Mutations in a nanobody directed at a RelE/ParE family toxin

A tyrosine sits at one end of the site, on a helix beside an isoleucine and a glutamate. It belongs to the target, a type II toxin-antitoxin system RelE/ParE family toxin from Bacillota, and the binder is a nanobody of 121 residues. All structures and outcomes here come from computation rather than measurement.

Target sequence: MKYDIILSEEAHSDVDSVLHYIVNVLKNPTAAKNLLDKIEKVYTDIANNPFMYAYCNNSRLQNDEYRKVVINHYVLIYRVDEAKNTVFVVRLFYGRQNYIALI

Starting nanobody: QVQLVESGGGLVQAGGSLRLSCTASGYRFRLYIMAWYRQAPGKERELVAAIDIIGTTKYADSVKGRFTISRDNTKNTVSLQMDSLKPEDTAVYYCNARLWLGSPSGGRNFWGQGTQVTVSS

Folding the sequences together gives this model.
């Protein structure tokens, strides 16, 4: 069974900002393409098995059932809505950010 | 926000050629896969060609060898050169921008209004 993947508005903005930085500031479209491919593979994997990644290691985020995936230097945060057969991607953070405070 | 405007459609005889053009407005053209889709009456919209941010292309089997997609990041344009046109190529052709081809619900999609291509026998 495949789940639908839906990005929050914040997650869309996070992805756009990361890609803009890599392409336009770092001048490295190859790295941007590689990151996009890795994110798409994560979307494919969690659409097929949304429970494959662990809960966030923070009691509040874990109680709200947020899960995390590390992709290069970034952390993708999502949660599963089984009733709607949907994965909500909440944010994409740079790995040094204190994302617990930002969720 | 991206706005896409297509041009270059029209009526052409079988065996002829057309060149479609799509101009994008918006600050992030370079970030997106640019694609052409088509939709014939009563059929679902189908991918015709795509070109990613590093220039890698993908084509539907039905158009390989006849159509060529290209992009110009300086002019924010994507083009589709269509050669050896057949009546079955008749459709409305849509310009599209997206981050991923395989995960449409996981990313934003932007569509143009479409341009009609009609190939007479």
């Amino acid at each position: 069974m495949k789940y639908d993947i839906i990005l929050s508005e914040e997650a869309h903005s996070d992805v756009d900002s990361v890609l803009h930085y890599i392409v336009n500031v770092l001048k490295n479209p190859t790295a941007a393409k590689n990151l996009l491919d890795k994110i798409e593979k994560v979307y494919t994997d969690i659409a097929n098995n949304p429970f494959m990644y662990a809960y966030c290691n923070n009691s509040r985020l874990q109680n709200d059932e947020y899960r995390k995936v590390v992709i290069n230097h970034y952390v993708l945060i999502y949660r599963v809505d089984e009733a709607k057969n949907t994965v909500f991607v909440v944010r994409l953070f740079y790995g040094r950010q204190n994302y617990i405070a930002l969720i | 926000q991206v706005q896409l405007v297509e041009s270059g459609g029209g009526l052409v005889q079988a065996g002829g050629s057309l060149r479609l053009s799509c101009t994008a407005s918006g600050y992030r053209f370079r970030l997106y896969i640019m694609a052409w889709y088509r939709q014939a009456p009563g059929k679902e919209r189908e991918l015709v060609a795509a070109i990613d941010i590093i220039g890698t292309t993908k084509y539907a089997d039905s158009v390989k060898g006849r159509f060529t997609i290209s992009r110009d990041n300086t002019k924010n344009t994507v083009s589709l050169q269509m050669d050896s046109l057949k009546p079955e190529d008749t459709a409305v052709y849509y310009c599209n921008a997206r981050l991923w081809l395989g995960s449409p619900s996981g990313g934003r999609n932007f569509w143009g209004q479409g341009t009609q291509v009609t190939v007479s026998s």

Numbering is sequential along each chain, not by an antibody scheme. Initially, the binder's CDR1 loop lies against the target helix bearing Leu19 and Val23, and CDR2 meets target Pro29, Ala32 and Lys33. CDR3 reaches the tyrosine, Tyr43, and the target strand around Ile5. Each step mutates the best binder so far, called the parent sequence, and is compared with it.

The first step changes the binder by Ile53Val, and predicted binding is impaired. Ile53 in CDR2 rests against target Ala32 and Lys33, whereas the variant cannot be placed with confidence. Valine is one carbon shorter and may not reach this surface. The parent is kept.

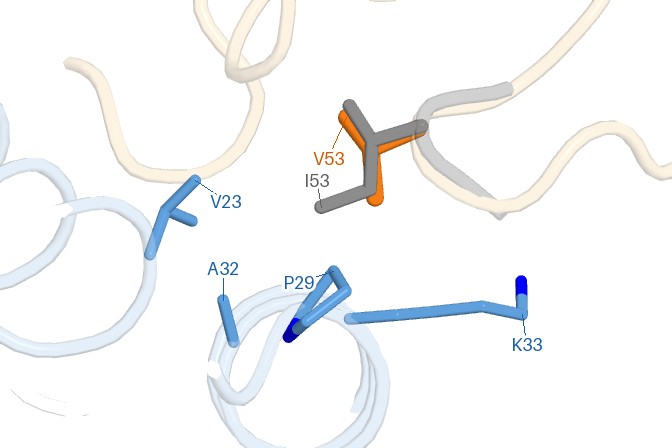
Ile53Val overlaid on the parent pose near target Ala32 and Lys33, with the old side chain gray, the new one orange and target residues blue. In every panel, a dashed line is a polar contact in that particular model; the description keeps to bonds found in a majority of the models.

After Leu31Asn and Arg108Gln together, predicted binding is far worse than that of the parent sequence. Leu31 in CDR1 covers target Leu19, His20 and Val23, while Arg108 in CDR3 forms salt bridges with target Glu9 and Asp16. No reliable complex emerges. The rejected pair removes both a nonpolar contact and a charge, and this step cannot separate the two.

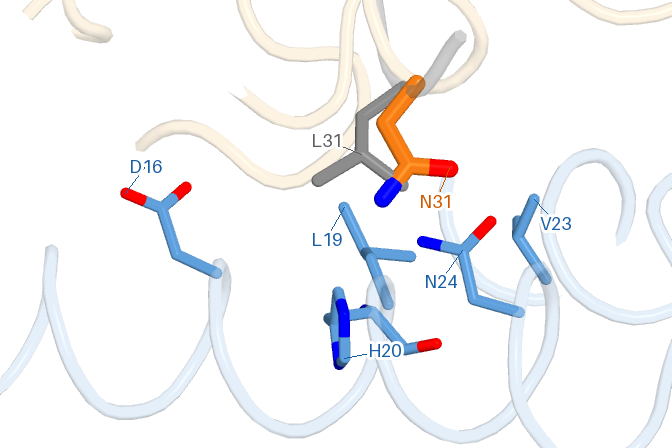
Leu31Asn overlaid on the parent pose near target Leu19, His20 and Val23.

The outcome of Ile54Phe is a large loss of predicted binding. Ile54 in CDR2 lies against target Pro29 and Lys33, and with phenylalanine the binding mode becomes uncertain. The ring is still hydrophobic, so its bulk or flat shape is the likelier problem. Ile54 stays.

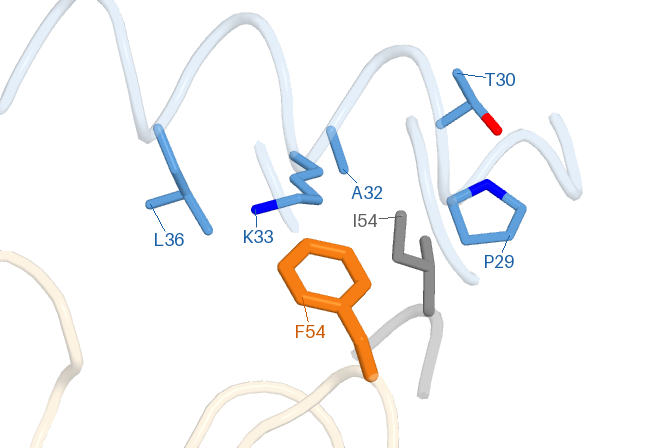
Ile54Phe beside target Pro29, Thr30 and Lys33.

Benchmarked against the parent sequence, the variant with Trp100Val and Gly107Ser ranks far lower for predicted binding. Trp100 in CDR3 spans target Leu36, Ile39, Glu40 and Tyr43 and hydrogen bonds to the Leu36 backbone, while Gly107 only grazes target His12. The variant has no dependable pose and is dropped. Valine could hardly cover the same area, but the serine may also contribute.

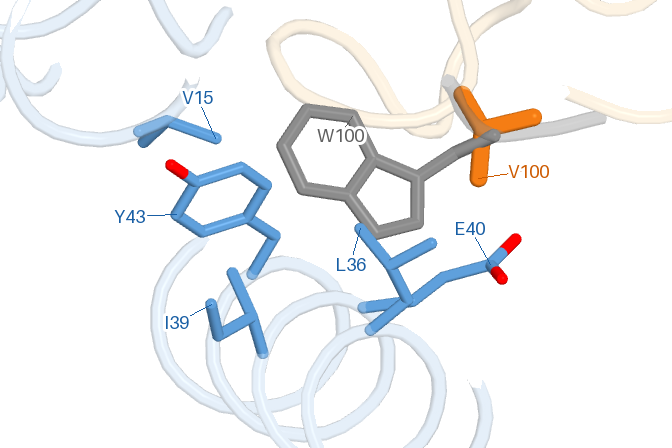
Trp100Val among target Leu36, Ile39, Glu40 and Tyr43.

The binder is next changed by Arg108Gln alone, which impairs predicted binding. Neutral glutamine cannot replace the salt bridges to target Glu9 and Asp16, and the pose is unresolved, so the arginine is retained. The loss is smaller than with the earlier pair, suggesting that Leu31Asn carries a cost of its own.

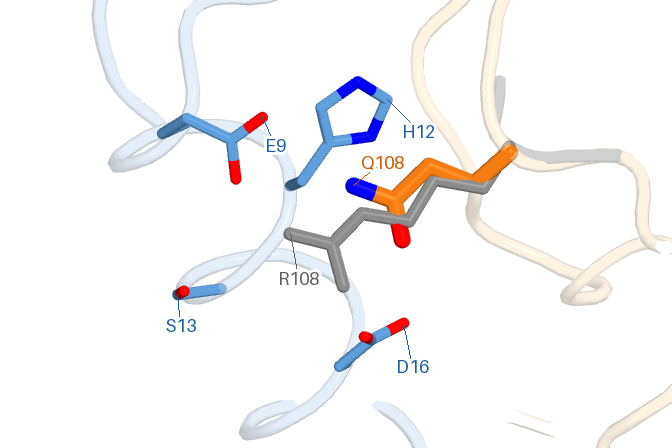
Arg108Gln overlaid on the parent pose near target Glu9, His12 and Asp16.

With Ser103Thr and Gly106Asn, predicted binding is better than that of the parent sequence. In CDR3, Ser103 merely brushes target Glu40, whereas Thr103, with its extra methyl group, nestles against target Ile5 and Tyr43. Gly106 makes a backbone hydrogen bond to target Ile5; Asn106 instead lies along target Ile6 and Leu7 and hydrogen bonds to His12 and the Leu7 backbone. Binder Trp100, Pro104 and Ser105 also gain contacts with target Val15, Leu7 and Asp4, respectively. The loop appears better seated, though neither mutation can be credited alone. Both are carried forward.

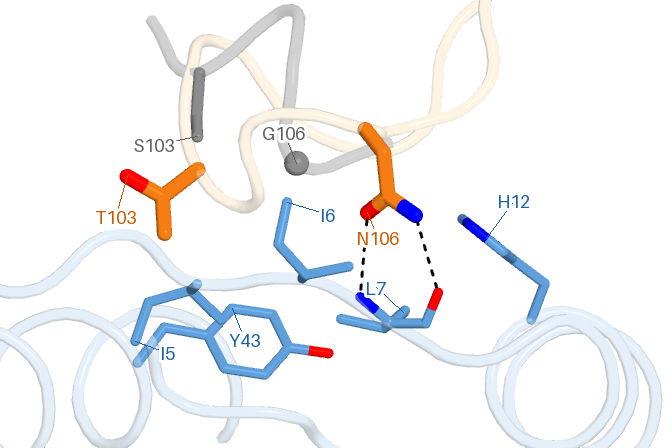
Ser103Thr and Gly106Asn near target Ile5, Leu7, His12 and Tyr43, with the old binder overlaid on the new pose.

Arg30Gly brings no real change in predicted binding. Arg30 in CDR1 leans on target Val23, and glycine makes no lasting contact, so that interaction seems dispensable. The parent sequence is unchanged.

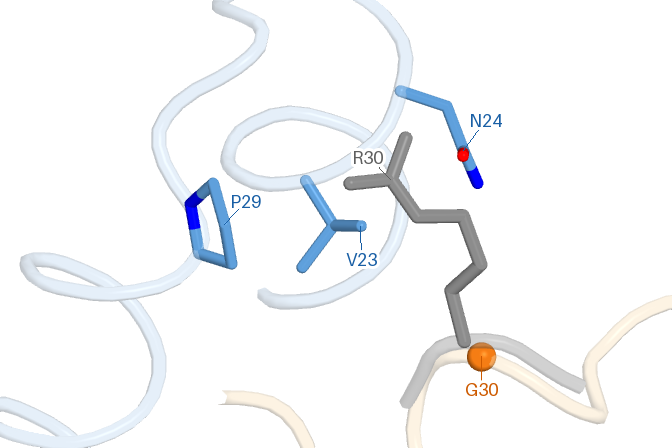
Arg30Gly near target Val23, Asn24 and Pro29.

Against the parent sequence, the Gly107Asn variant ranks far lower for predicted binding and cannot be positioned reliably. The glancing contact of Gly107 with target His12 does not explain this. Glycine may permit a backbone turn or a close approach that a side chain hinders, and it is kept.

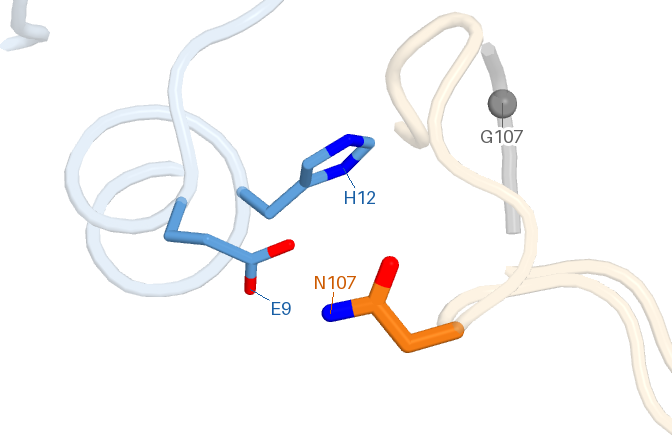
Gly107Asn overlaid on the parent pose near target Glu9 and His12.

The next step introduces Ser105Asn, and predicted binding is enhanced. Ser105 in CDR3 already hydrogen bonds to target Asp4 and pairs backbone to backbone with target Ile5. Asn105 preserves both interactions, adds packing against Asp4 and makes a further hydrogen bond to the Ile5 backbone. The larger amide plausibly suits the polar groups exposed along this strand. It joins the parent sequence.

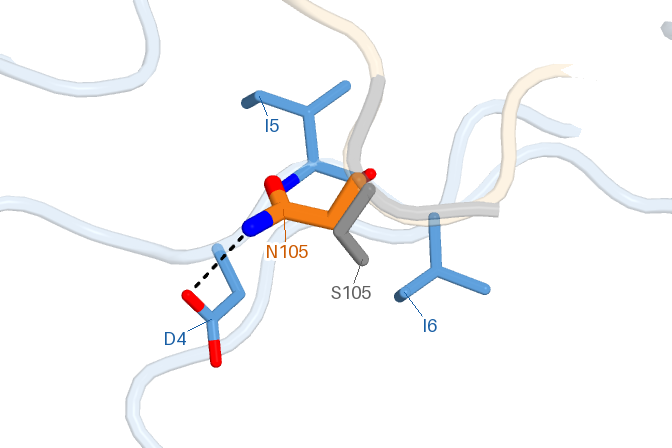
Ser105Asn beside target Asp4, Ile5 and Ile6.

Predicted binding after Leu31Arg and Gly107Phe is far worse than that of the parent sequence. One mutation puts a charge where leucine meets target Leu19, His20 and Val23, and the other puts a large ring in place of the glycine near target His12. Either could account for the absence of a trustworthy pose, and neither is adopted.

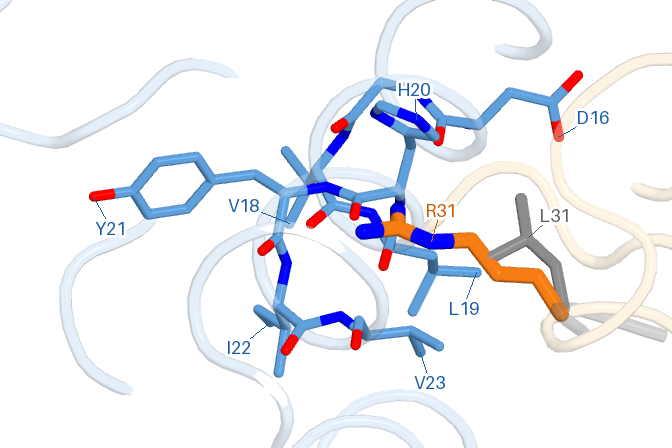
Leu31Arg overlaid on the parent pose near target Leu19, His20 and Val23.

The outcome of Ile53Leu is essentially unchanged predicted binding. Leucine maintains the contact with target Lys33 but gives up the one with Ala32. Taken with the valine result, this suggests that side-chain size matters more here than branching. The parent keeps its isoleucine.

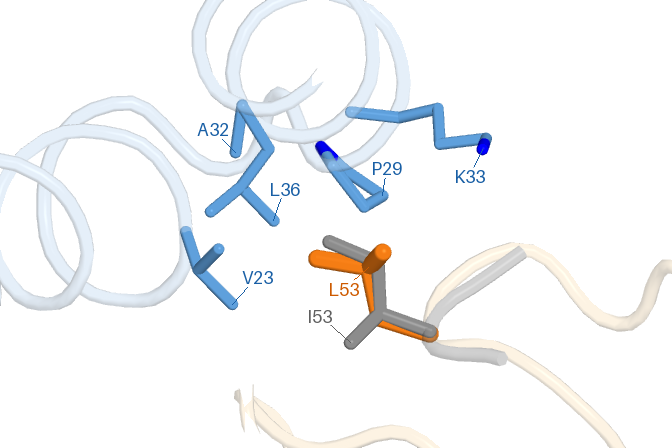
Ile53Leu beside target Ala32, Lys33 and Leu36.

Compared with the parent sequence, the Ile54His variant ranks far lower for predicted binding. Nothing definite replaces the isoleucine's packing on target Pro29 and Lys33, because the complex is poorly defined. Polar histidine fares as badly as nonpolar phenylalanine, which suggests that a ring fits poorly here. The mutation is discarded.

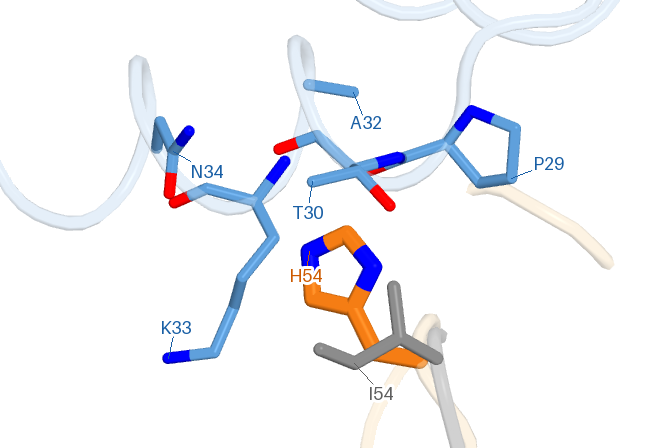
Ile54His overlaid on the parent pose near target Pro29, Thr30 and Lys33.

The binder is then changed by Asp52Glu, and predicted binding is severely impaired. Asp52 in CDR2 forms a salt bridge with target Lys33 in the starting design but only rests against it in this parent. Glu52 restores the bridge, yet binder Ile53 loses target Ala32, Ile54 loses target Pro29, and Trp100 loses its hydrogen bond to target Leu36. The longer side chain may secure its ion pair by displacing its neighbors. Asp52 remains.

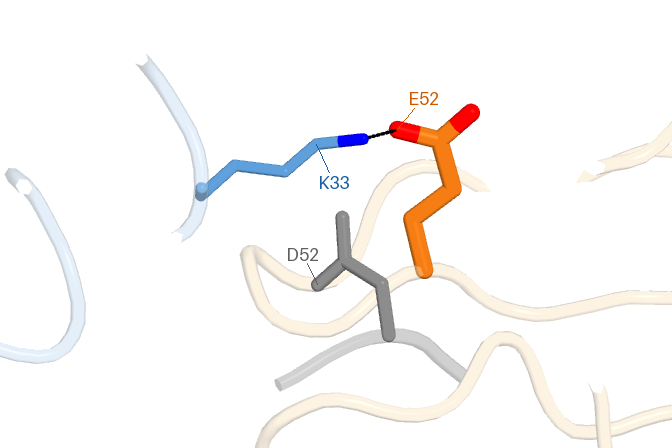
Asp52Glu beside target Lys33.

After Asn106Val, predicted binding is on par with that of the parent sequence. The asparagine's hydrogen bonds to target Leu7 and His12 give way to valine packing on target Ile5 and Tyr43. Binder Gly102 and Thr103 gain hydrogen bonds to target Glu40, while Thr103 and Pro104 lose some packing. The loop seems to trade one arrangement for a comparable one, and Asn106 is retained.

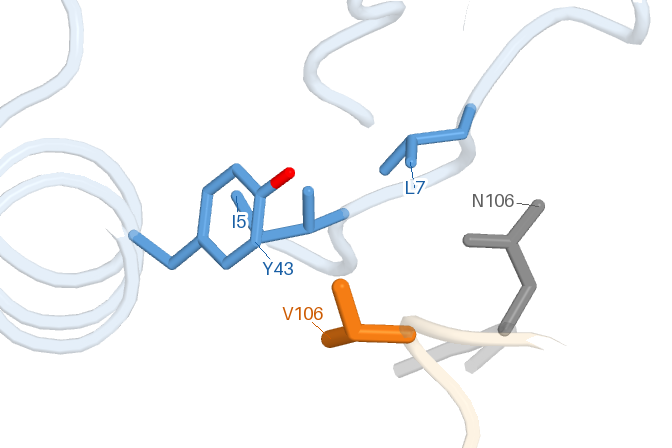
Asn106Val near target Ile5, Leu7 and Tyr43, with the old binder overlaid on the new pose.

Leu99Phe results in a large loss of predicted binding. Leu99 in CDR3 touches target Leu19, and the variant settles into no clear pose. The space between the target's helices may admit leucine but not a bulkier, rigid ring. The parent stands.

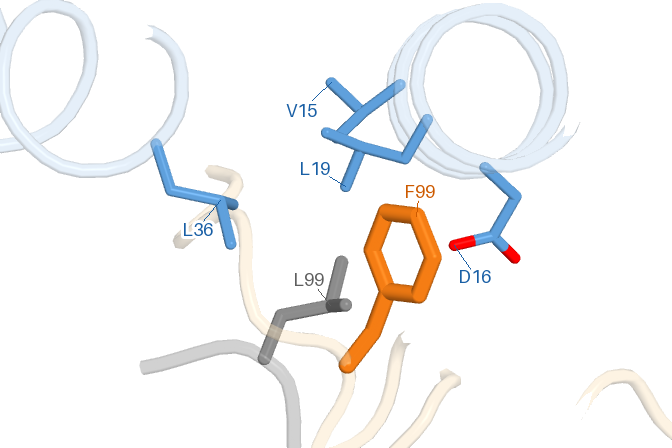
Leu99Phe overlaid on the parent pose near target Val15, Leu19 and Leu36.

Set against the parent sequence, the Tyr27Lys variant ranks far lower for predicted binding. Neither residue at this CDR1 position contacts the target consistently, yet the pose shifts. Binder Leu31 leaves target Leu19, His20 and Val23 for His12, while binder Arg28 and Arg30 form salt bridges with target Glu9 and Asp16, respectively. The tyrosine may support the loop's shape, or the added charge may draw the loop toward the acidic residues. Tyr27 is kept.

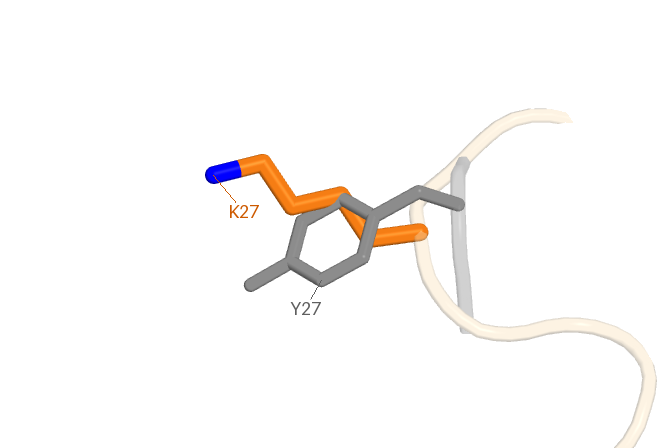
Tyr27Lys with the old binder overlaid on the new pose and no target residue close enough to draw.

Another step introduces Leu101His, and predicted binding is enhanced. Leu101 in CDR3 has no persistent target contact, whereas His101 hydrogen bonds to target Glu40 through both side chain and backbone. The backbones of binder Gly102 and Thr103 also engage Glu40, and binder Leu99 gains target Leu36, although Trp100 loses its hydrogen bond to that residue. Surrounding the carboxylate with donors probably outweighs this loss. His101 is carried forward.

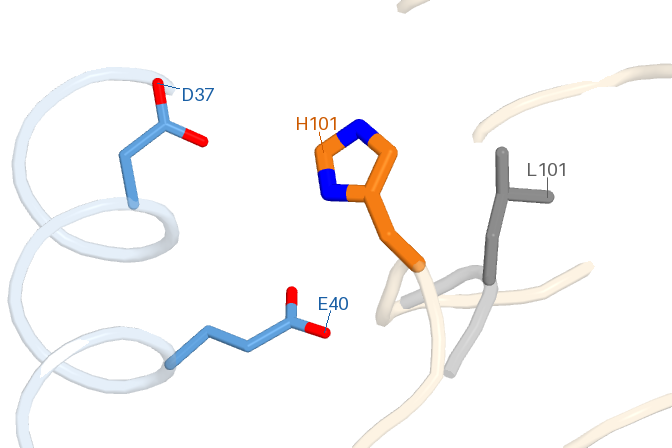
Leu101His near target Asp37 and Glu40.

With Ile54Gln and Trp100Ile, predicted binding is far worse than that of the parent sequence. In the parent, Ile54 contacts target Pro29, Thr30 and Lys33, and Trp100 covers target Val15, Leu36, Ile39, Glu40 and Tyr43. The variant has no credible pose and is set aside. Greater polarity at the first position, reduced bulk at the second, or both may be responsible.

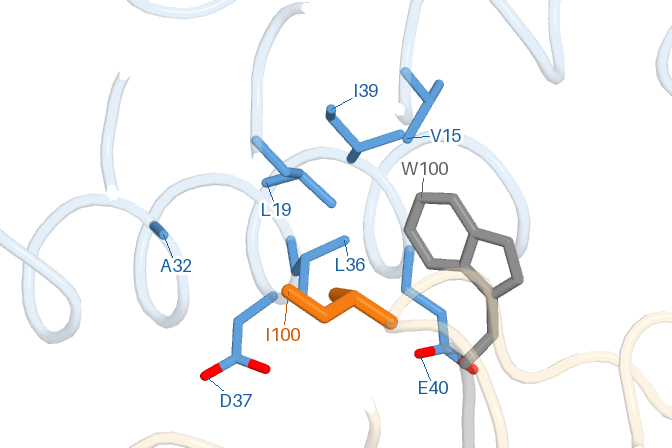
Trp100Ile overlaid on the parent pose near target Val15, Leu36, Ile39 and Glu40.

The best design overall carries Leu101His, Ser103Thr, Ser105Asn and Gly106Asn, all in CDR3. Its predicted binding is far better than that of the starting nanobody, and its interface is modelled with confidence.

Final nanobody: QVQLVESGGGLVQAGGSLRLSCTASGYRFRLYIMAWYRQAPGKERELVAAIDIIGTTKYADSVKGRFTISRDNTKNTVSLQMDSLKPEDTAVYYCNARLWHGTPNNGRNFWGQGTQVTVSS

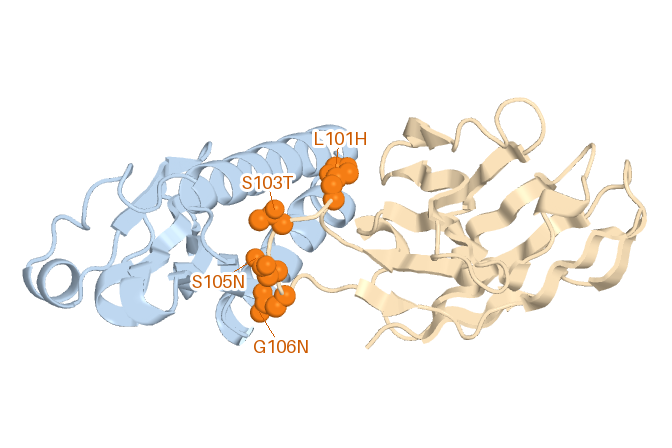
The whole final complex, with the target pale blue, the binder pale orange and side chains that differ from the start as orange spheres.

On the target's helices, the predictions favor closely fitted nonpolar side chains: binder Leu31 and Leu99 at target Leu19, isoleucine or leucine at binder position 53 against target Lys33, and binder Ile54 at target Pro29. Binder Trp100 provides broad cover from target Val15 to Tyr43, although it is only ever mutated alongside another residue.

Around this core, the predictions favor hydrogen bond donors at target Glu40, notably binder His101, an amide at binder position 105 for target Asp4 and Ile5, and a positive charge at binder position 108 near target Asp16. Binder Thr103 and Asn106 help as a pair, though valine serves about as well at 106, and the side chain of binder Arg30 appears optional.

In the binder, the predictions argue against rings at 54 and 99, shortening 53, lengthening Asp52, and replacing Gly107 or Tyr27, despite how little those two touch the target. A new salt bridge is not expected to help when it comes at the expense of the surrounding packing.